The target is a GP-PDE domain-containing protein from Eubacteriales.

Target sequence: MRIWAHRGCSLRFPENTLTAFEAASKIEGLAGIELDVQFTSDKEIVVCHDEKVDRTTDGIGKIQSFSLKELKKLKIAMPDNSFTSIPTIREVLDLLESRLREGLLLNIELKTNIIRYQGLEQKLLAEIERRGLNESIVYSSFWSDSVKLVKEINPAAKTGMLAGILSECMRWAERNNADALHPHISGLDLSPDVLAGKVVRVWNSEPLFPEKPWKQPLELARLSALGVTDVFTNEPERYLQHG

Starting binder sequence: VFRFSDDFDFDDFARRYGLSDDEREVVQRFYRYLLLFAEDGDLSAQRVQNLLDLFLIQVRSHGPDSGDLDIILEFLARAFGTDVDEVERFFEER

Modelled complex:
């Protein structure tokens, strides 16, 4: 079973922050880190899950309504009473580059399913290409056209199809040539025999309440028996041993 | 393609259908996501179906009660100013 840090070490540190990503990058045996990207009003790529800044910052409003400069003034409270800001994708790539070149993977979720960010896929793939990091990135989305567009821009890009239900992941992945299936942990409606040789990465947040962690501990042996290959978790430390 | 009815009032819906606090929280979150789709100008069946799938997974923790699906179908019908049969037909054509 491969373990991914969902929005970084997001149980210990604020989600989708450089601190959460840095903590995740130090975990031995971690397969990768997952994060979410969106556009600012001036088309800078920033890392945030929600379409609005209200839950994770001291601000109010849609990310799409802020310039990067305005967004950087918003404060994210840290456990030690200090503050940080919403990162750009460039800041995250700068932080993680050495680990990515050593084999750590980065799953970048394109948040294009609720608000359509024209040009996001193209700009992201151009930045990854400029850095020579293509082999380290998995692109995912709930929006099937984004997954398809990534493959059109770079046929060698690795992609994951997000959906709640595994059979829906598979149906869309067949149409858009996605490499991996990213269902919800409660949406495993296909037998392991159908999944032989496929990459299946489950996510475990509350489906409509992405701020809430899944209540039950992950049963990794059972998930493997169901054909799951990878898990996104807010607490990768729980499932990875230091010795 | 669905469009929100100008006359829809979520609080009135929740009261008339006797939604518990838990039911109201889930349906209200679903409604807030739909409002974001509408601001983007895309209430396509694919987007609404993907969100409906997440809703159904969310409510499964309440046991095998199928009443939650009926509530959300009535919500969609009221919010879009149509009836449940039209909502069901729209998703079946997908």
């Amino acid at each position: 079973m491969r373990i991914w840090a969902h929005r970084g070490c997001s149980l210990r540190f604020p989600e989708n922050t450089l601190t959460a990503f840095e903590a995740a990058s130090k975990i031995e045996g971690l397969a990768g880190i997952e994060l979410d990207v969106q556009f600012t009003s001036d088309k800078e790529i920033v890392v945030c899950h929600d379409e609005k800044v209200d839950r994770t910052t001291d601000g109010i409003g849609k990310i799409q309504s802020f310039s990067l400069k305005e967004l950087k003034k918003l404060k994210i409270a840290m456990p030690d009473n200090s503050f940080t800001s919403i990162p750009t994708i460039r800041e995250v790539l700068d932080l993680l580059e050495s680990r990515l070149r050593e084999g750590l993977l980065l799953n970048i979720e394109l948040k294009t399913n609720i608000i359509r960010y024209q040009g996001l896929e193209q700009k992201l793939l151009a930045e990854i290409e400029r850095r020579g990091l293509n082999e380290s990135i998995v692109y995912s989305s709930f929006w099937s056209d984004s997954v398809k567009l990534v493959k059109e821009i770079n046929p060698a890009a690795k992609t994951g199809m997000l959906a709640g239900i595994l059979s829906e992941c598979m149906r869309w992945a067949e149409r858009n040539n996605a490499d991996a299936l990213h269902p919800h942990i409660s949406g495993l409606d296909l037998s392991p025999d159908v999944l032989a040789g496929k990459v299946v990465r489950v996510w475990n947040s509350e489906p409509l309440f992405p701020e809430k962690p899944w209540k039950q501990p992950l049963e990794l042996a059972r998930l493997s028996a169901l054909g799951v290959t990878d898990v996104f978790t807010n607490e990768p430390e729980r499932y990875l041993q230091h010795g | 393609v669905f469009r929100f009815s100008d006359d829809f009032d979520f609080d009135d819906f929740a009261r008339r259908y006797g939604l518990s606090d838990d039911e109201r929280e889930v349906v209200q979150r679903f409604y807030r996501y739909l409002l974001l789709f509408a601001e983007d100008g895309d209430l396509s069946a694919q987007r609404v179906q993907n969100l409906l799938d997440l809703f159904l997974i969310q409510v499964r923790s309440h046991g095998p009660d199928s009443g939650d699906l009926d509530i959300i179908l009535e919500f969609l019908a009221r919010a879009f100013g149509t009836d449940v049969d039209e909502v069901e037909r729209f998703f079946e054509e997908r």

All structures and binding changes here are computed predictions, not measurements.

Should the binder adopt Phe55→Val, the target is predicted to be held about equally tightly. Either side chain on helix 3 rests against target Leu208, so the aromatic ring appears dispensable. The starting sequence remains the working design.

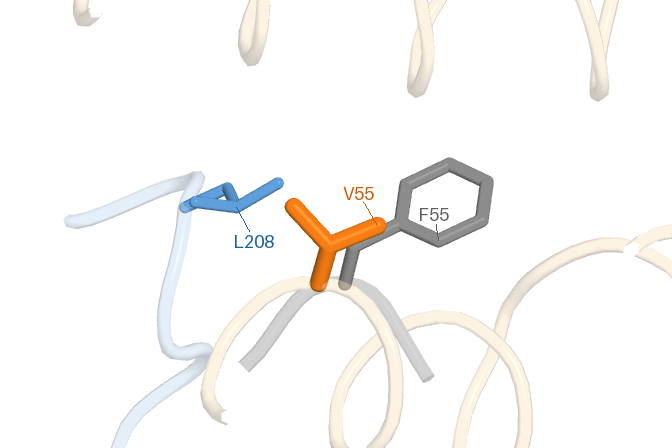
Phe55→Val, with the old side chain in gray, the new one in orange and target Leu208 in blue. Each close-up shows one of several predicted models, with close polar atoms joined by dashes; the description keeps to bonds found in a majority of the models.

Here is what Arg47→Thr + Ile57→Tyr does: it sharply lowers predicted affinity. On helix 3, Arg47 hydrogen-bonds to the backbone of target Thr112, Asn113 and Ile114, while Ile57 nestles against target Gly164, Ile165, His184 and Pro207. The variant cannot be placed reliably; threonine may be too short, tyrosine too bulky, or both.

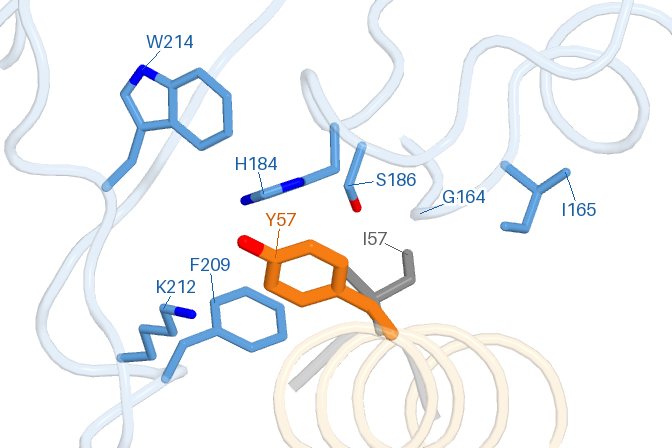
Ile57→Tyr near target Gly164, Ile165, His184 and Ser186.

Against the working design, the Leu51→Trp variant loses on predicted affinity. On helix 3, leucine only grazes target Leu208, whereas tryptophan presses on both it and Ile114. However, binder Leu36 and Arg47 stop packing against Ile114, suggesting that the large ring displaces useful neighbors.

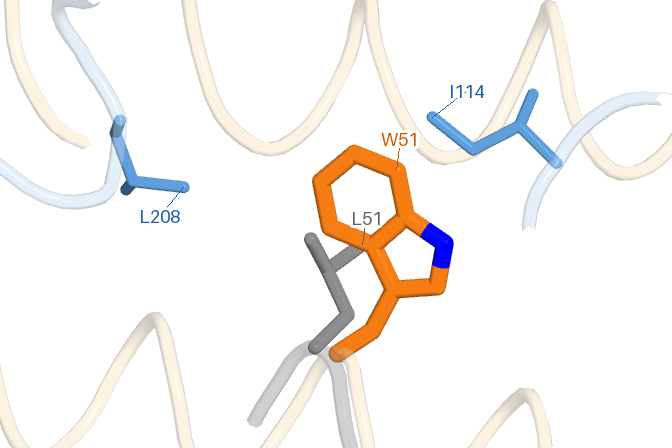
Leu51→Trp with target Ile114 and Leu208.

The binder bearing Arg29→Ala + Leu51→Ile is expected to stick far worse than the working design. From helix 2, Arg29 touches target Leu208 and Phe209, hydrogen-bonds to the Leu208 backbone and pairs with Glu211. Alanine cannot supply those polar links, but with two substitutions and no trustworthy pose, the cause stays uncertain.

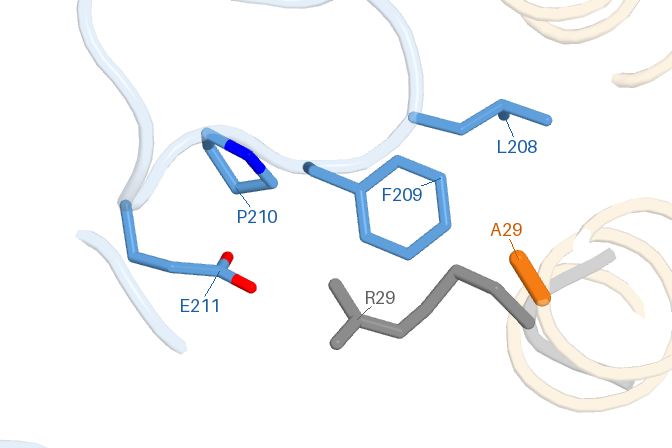
Arg29→Ala, laid onto the earlier pose, beside target Leu208, Phe209 and Glu211.

Owing to Glu39→Gln + Asp68→Ala, the modelled complex strengthens. Loop residue 39 trades a salt bridge with target Lys62 for a hydrogen bond, while residue 68, on helix 4, has no lasting target contact in either form. Shedding negative charge may help, though the contacts do not explain the gain. Both substitutions enter the working design.

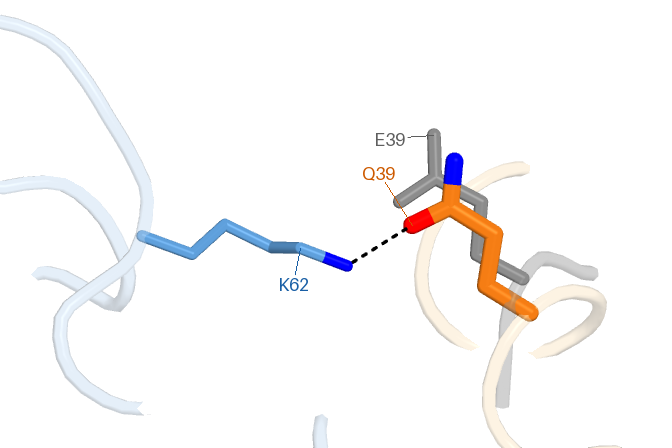
Glu39→Gln beside target Lys62.

Should Glu25→Arg be adopted, the target is predicted to be held more tightly. Glutamate on helix 2 leans on target Phe209, whereas arginine finds no stable partner. The binder shifts: its Arg16 pairs with target Glu168, and its Tyr17 and Ser44 meet target Ile165 and Trp143, while its Val26 and Arg29 lose contacts. The benefit probably comes from this repositioning, and Arg25 is kept.

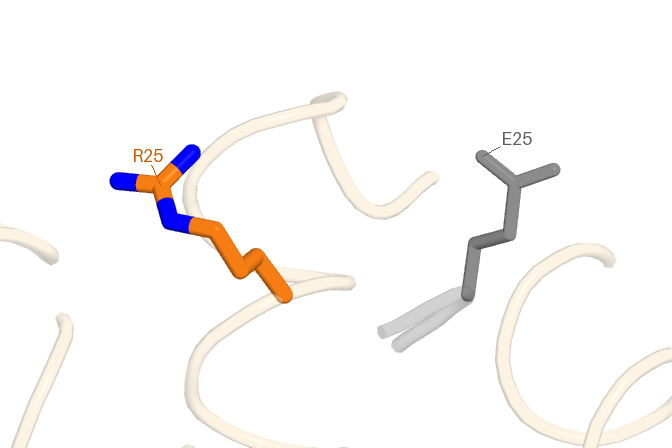
Glu25→Arg, with the old binder laid onto the new pose and no target residue near enough to draw.

Here is what Arg94→Gln does: it raises predicted affinity. Neither residue at the binder's tail steadily touches the target in this pose, so the effect seems indirect. Elsewhere, binder Tyr17 gains a hydrogen bond to target Glu168, binder Asn50 gains one to the target's Phe142 backbone, and binder Ile71 reaches target Phe209. Gln94 joins the working design.

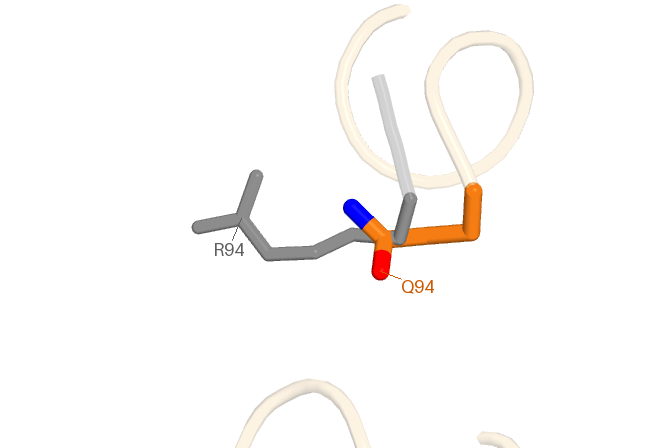
Arg94→Gln, with no target residue near enough to draw.

Against the working design, Arg29→Lys + Ile71→Gln loses on computed affinity. Residue 29 is disengaged before and after. On helix 4, glutamine still meets target Phe209, but a polar amide plausibly suits that ring less well than isoleucine does. Binder Phe2, Ile57 and Gln58 also lose some packing.

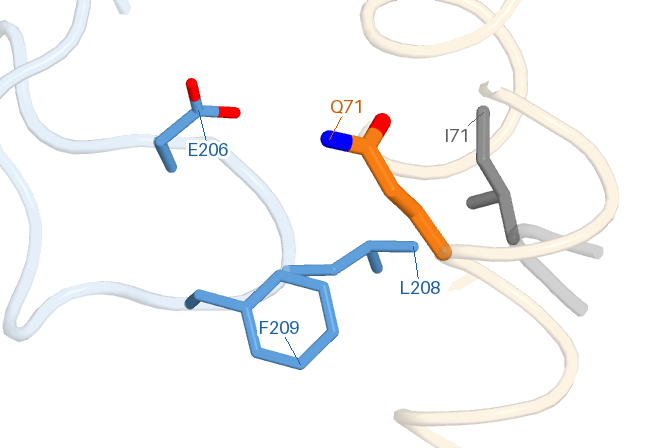
Ile71→Gln near target Glu206, Leu208 and Phe209.

The binder bearing Arg29→Lys + Ile57→Val is predicted to stick much worse than the working design. The pose shifts, and lysine now reaches target Leu208 and its backbone. Valine, however, gives up target Ile165, Ser186 and Gly187, and the salt bridge from binder Arg16 to target Glu168 breaks. This step cannot apportion the loss between the substitutions.

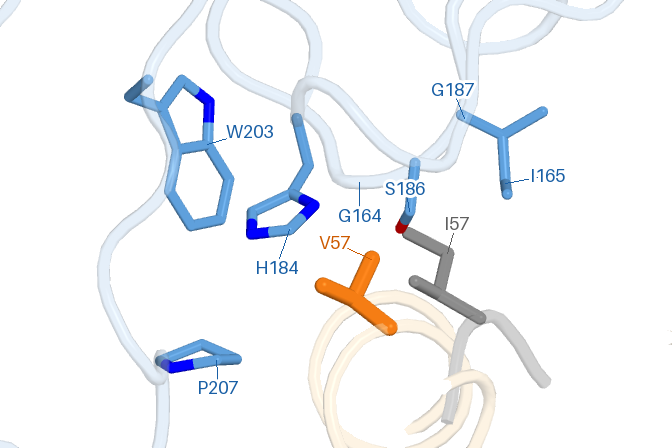
Ile57→Val among target Gly164, Ile165, His184, Ser186, Gly187 and Pro207.

Owing to Ile57→Val + His62→Asn, the modelled complex weakens. Valine keeps most of isoleucine's partners but loses target Gly187, and loop residue 62 no longer brushes target Trp214. Binder Phe2 also leaves target Arg116 and Trp143, which new hydrogen bonds elsewhere apparently fail to offset.

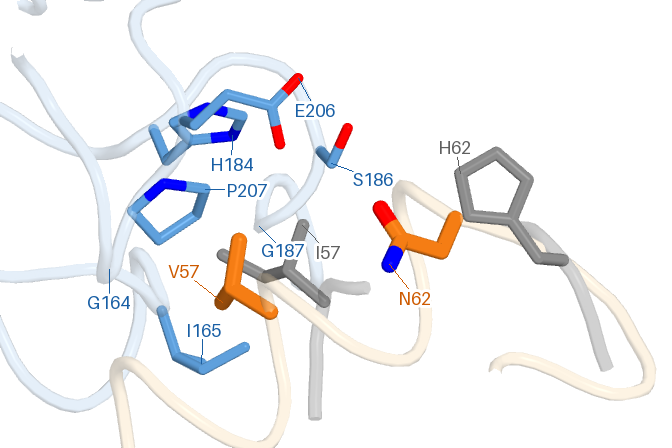
Ile57→Val + His62→Asn near target Ile165, His184, Gly187 and Glu206.

Should Tyr33→Phe + Asp40→Gln be adopted, the target is expected to be held far more weakly. Neither position, on helix 2 and the following loop, has a settled target contact before or after. Binder Leu54 loses its hold on target Pro207 and Leu208, but the local contacts do not show why.

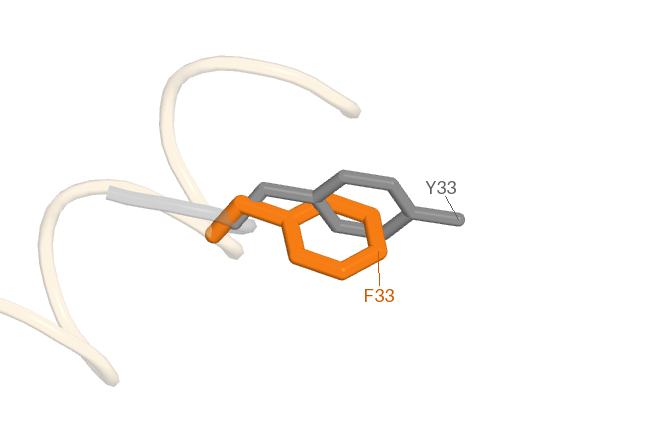
Tyr33→Phe, with no target residue close enough to show.

Here is what Leu51→Val + Asp53→Val does: it greatly lowers predicted affinity. Residue 51 still only skims target Leu208, and residue 53 adds target Gly164 to its contact with Ile165, yet binder Phe2 parts from target Arg116 and Trp143. Valine branches close to the backbone and is a poor helix former, so two of them may unsettle helix 3.

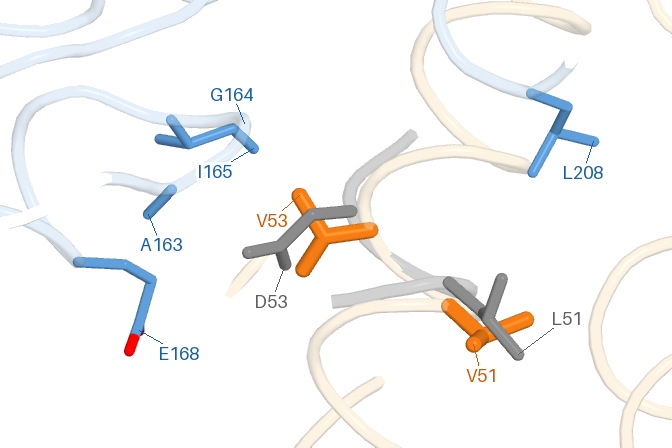
Leu51→Val + Asp53→Val near target Gly164, Ile165, Glu168 and Leu208.

Against the working design, Arg47→Lys + Leu54→His loses heavily on predicted affinity. Arginine lies against target Ile114, which lysine scarcely reaches. Leu54, in the middle of helix 3, covers target Trp203, Pro207 and Leu208; histidine keeps only Pro207 and picks up Phe142. A polar ring probably suits this greasy patch poorly, although neither substitution is tested alone.

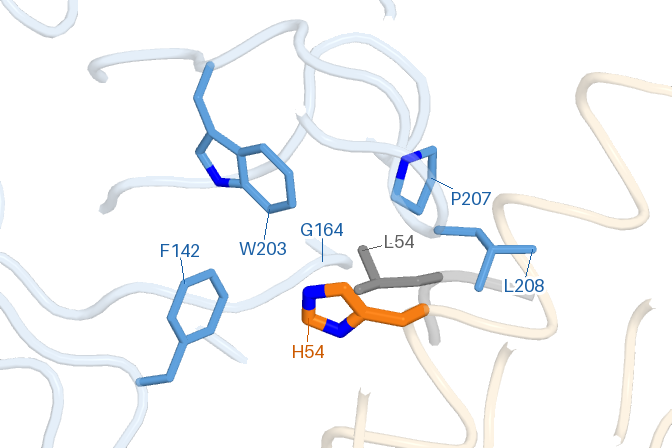
Leu54→His among target Phe142, Trp203, Pro207 and Leu208.

The binder bearing Ile57→Val alone is predicted to stick far worse than the working design. One carbon shorter, valine loses target Ile165 and Gly187, and binder Leu54 slips off target Leu208. This step isolates the substitution and suggests that isoleucine's extra reach matters, since every variant with Val57 lacks the Gly187 contact.

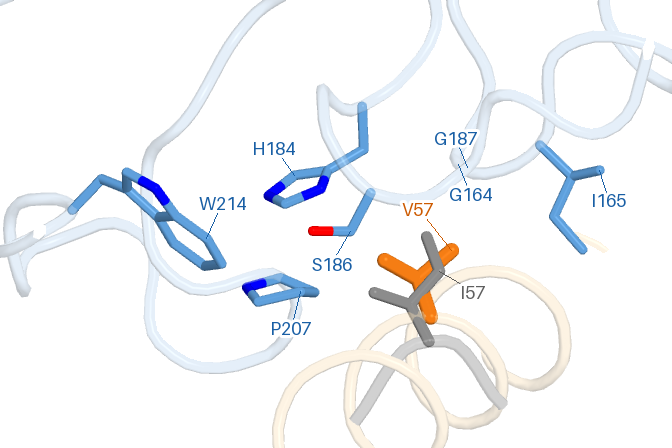
Ile57→Val with target Gly164, Ile165, His184, Ser186, Gly187 and Pro207.

Owing to Asp40→Gln alone, the modelled complex weakens greatly. Neither side chain holds the target, yet the pose shifts: binder Phe2 loses target Arg116 and Trp143, and binder Gln46 loses its bond to the target's Phe142 backbone. Aspartate may help shape the binder's loop, and its removal could suffice to explain the earlier loss alongside Tyr33→Phe.

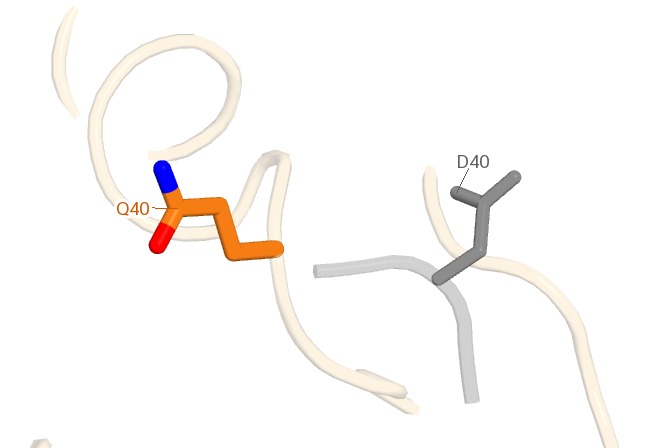
Asp40→Gln, with the old binder laid onto the new pose and no target residue within drawing range.

Should Phe2→Met + Gln46→Arg be adopted, the target is predicted to be held more weakly. Near the binder's N-terminus, Phe2 sits against target Asn113, Ile114, Arg116 and Trp143, none of which methionine retains. On helix 3, arginine gains a salt bridge to target Asp145 but lacks glutamine's bonds to the backbone of target Phe142 and Ser144. The new charge pair seems too little compensation.

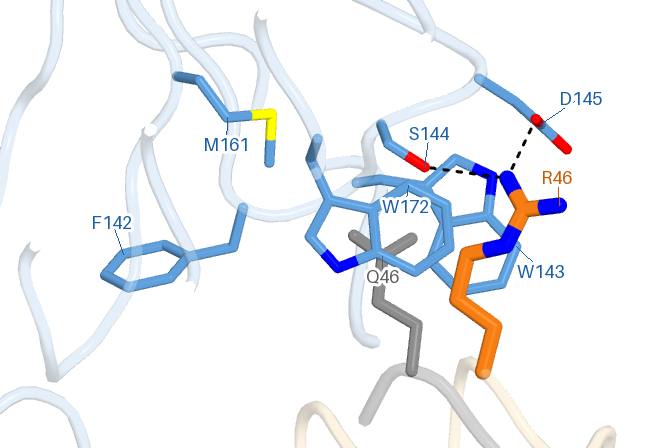
Gln46→Arg near target Phe142, Trp143, Ser144, Asp145 and Trp172.

The best design overall carries Glu25→Arg + Glu39→Gln + Asp68→Ala + Arg94→Gln. It is predicted to bind far better than the start, and its interface is modelled with confidence.

Final binder sequence: VFRFSDDFDFDDFARRYGLSDDERRVVQRFYRYLLLFAQDGDLSAQRVQNLLDLFLIQVRSHGPDSGALDIILEFLARAFGTDVDEVERFFEEQ

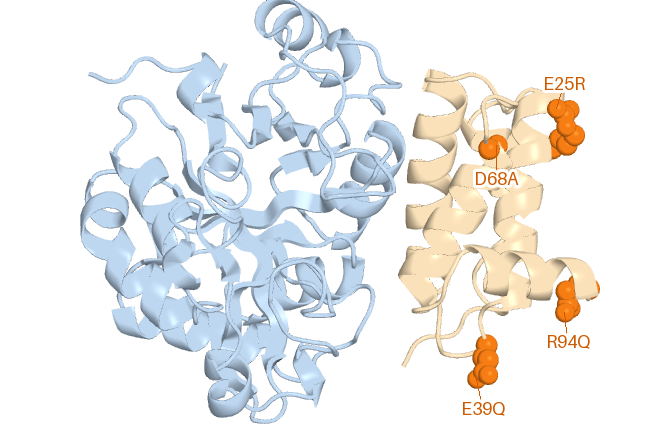
The final complex, with the target pale blue, the binder pale orange and side chains that differ from the start as orange spheres.

The predictions favor an interface built around binder helix 3. It needs isoleucine at 57 for the target surface formed by Gly164, Ile165, His184, Ser186, Gly187 and Pro207. Paired substitutions suggest, less firmly, a nonpolar Leu54 for target Trp203, Pro207 and Leu208, a long Arg47 for target Ile114, and a Gln46 amide for the target backbone. On the flanks, the favored design sets aromatic Phe2 against target Trp143 and nonpolar Ile71 and Phe75 against target Phe209. Binder Arg16, Glu74 and Arg78 complement the charges of target Glu168, Lys212 and Glu211, respectively.

The predictions argue against valine at binder position 57, tryptophan at 51 and glutamine in place of Asp40, and more tentatively against polar residues at 54 or 71 and valines at both 51 and 53. All the predicted gains come from substitutions outside the interface core, so the favored approach is to preserve that core, vary its surroundings, and judge each new contact by what is lost elsewhere.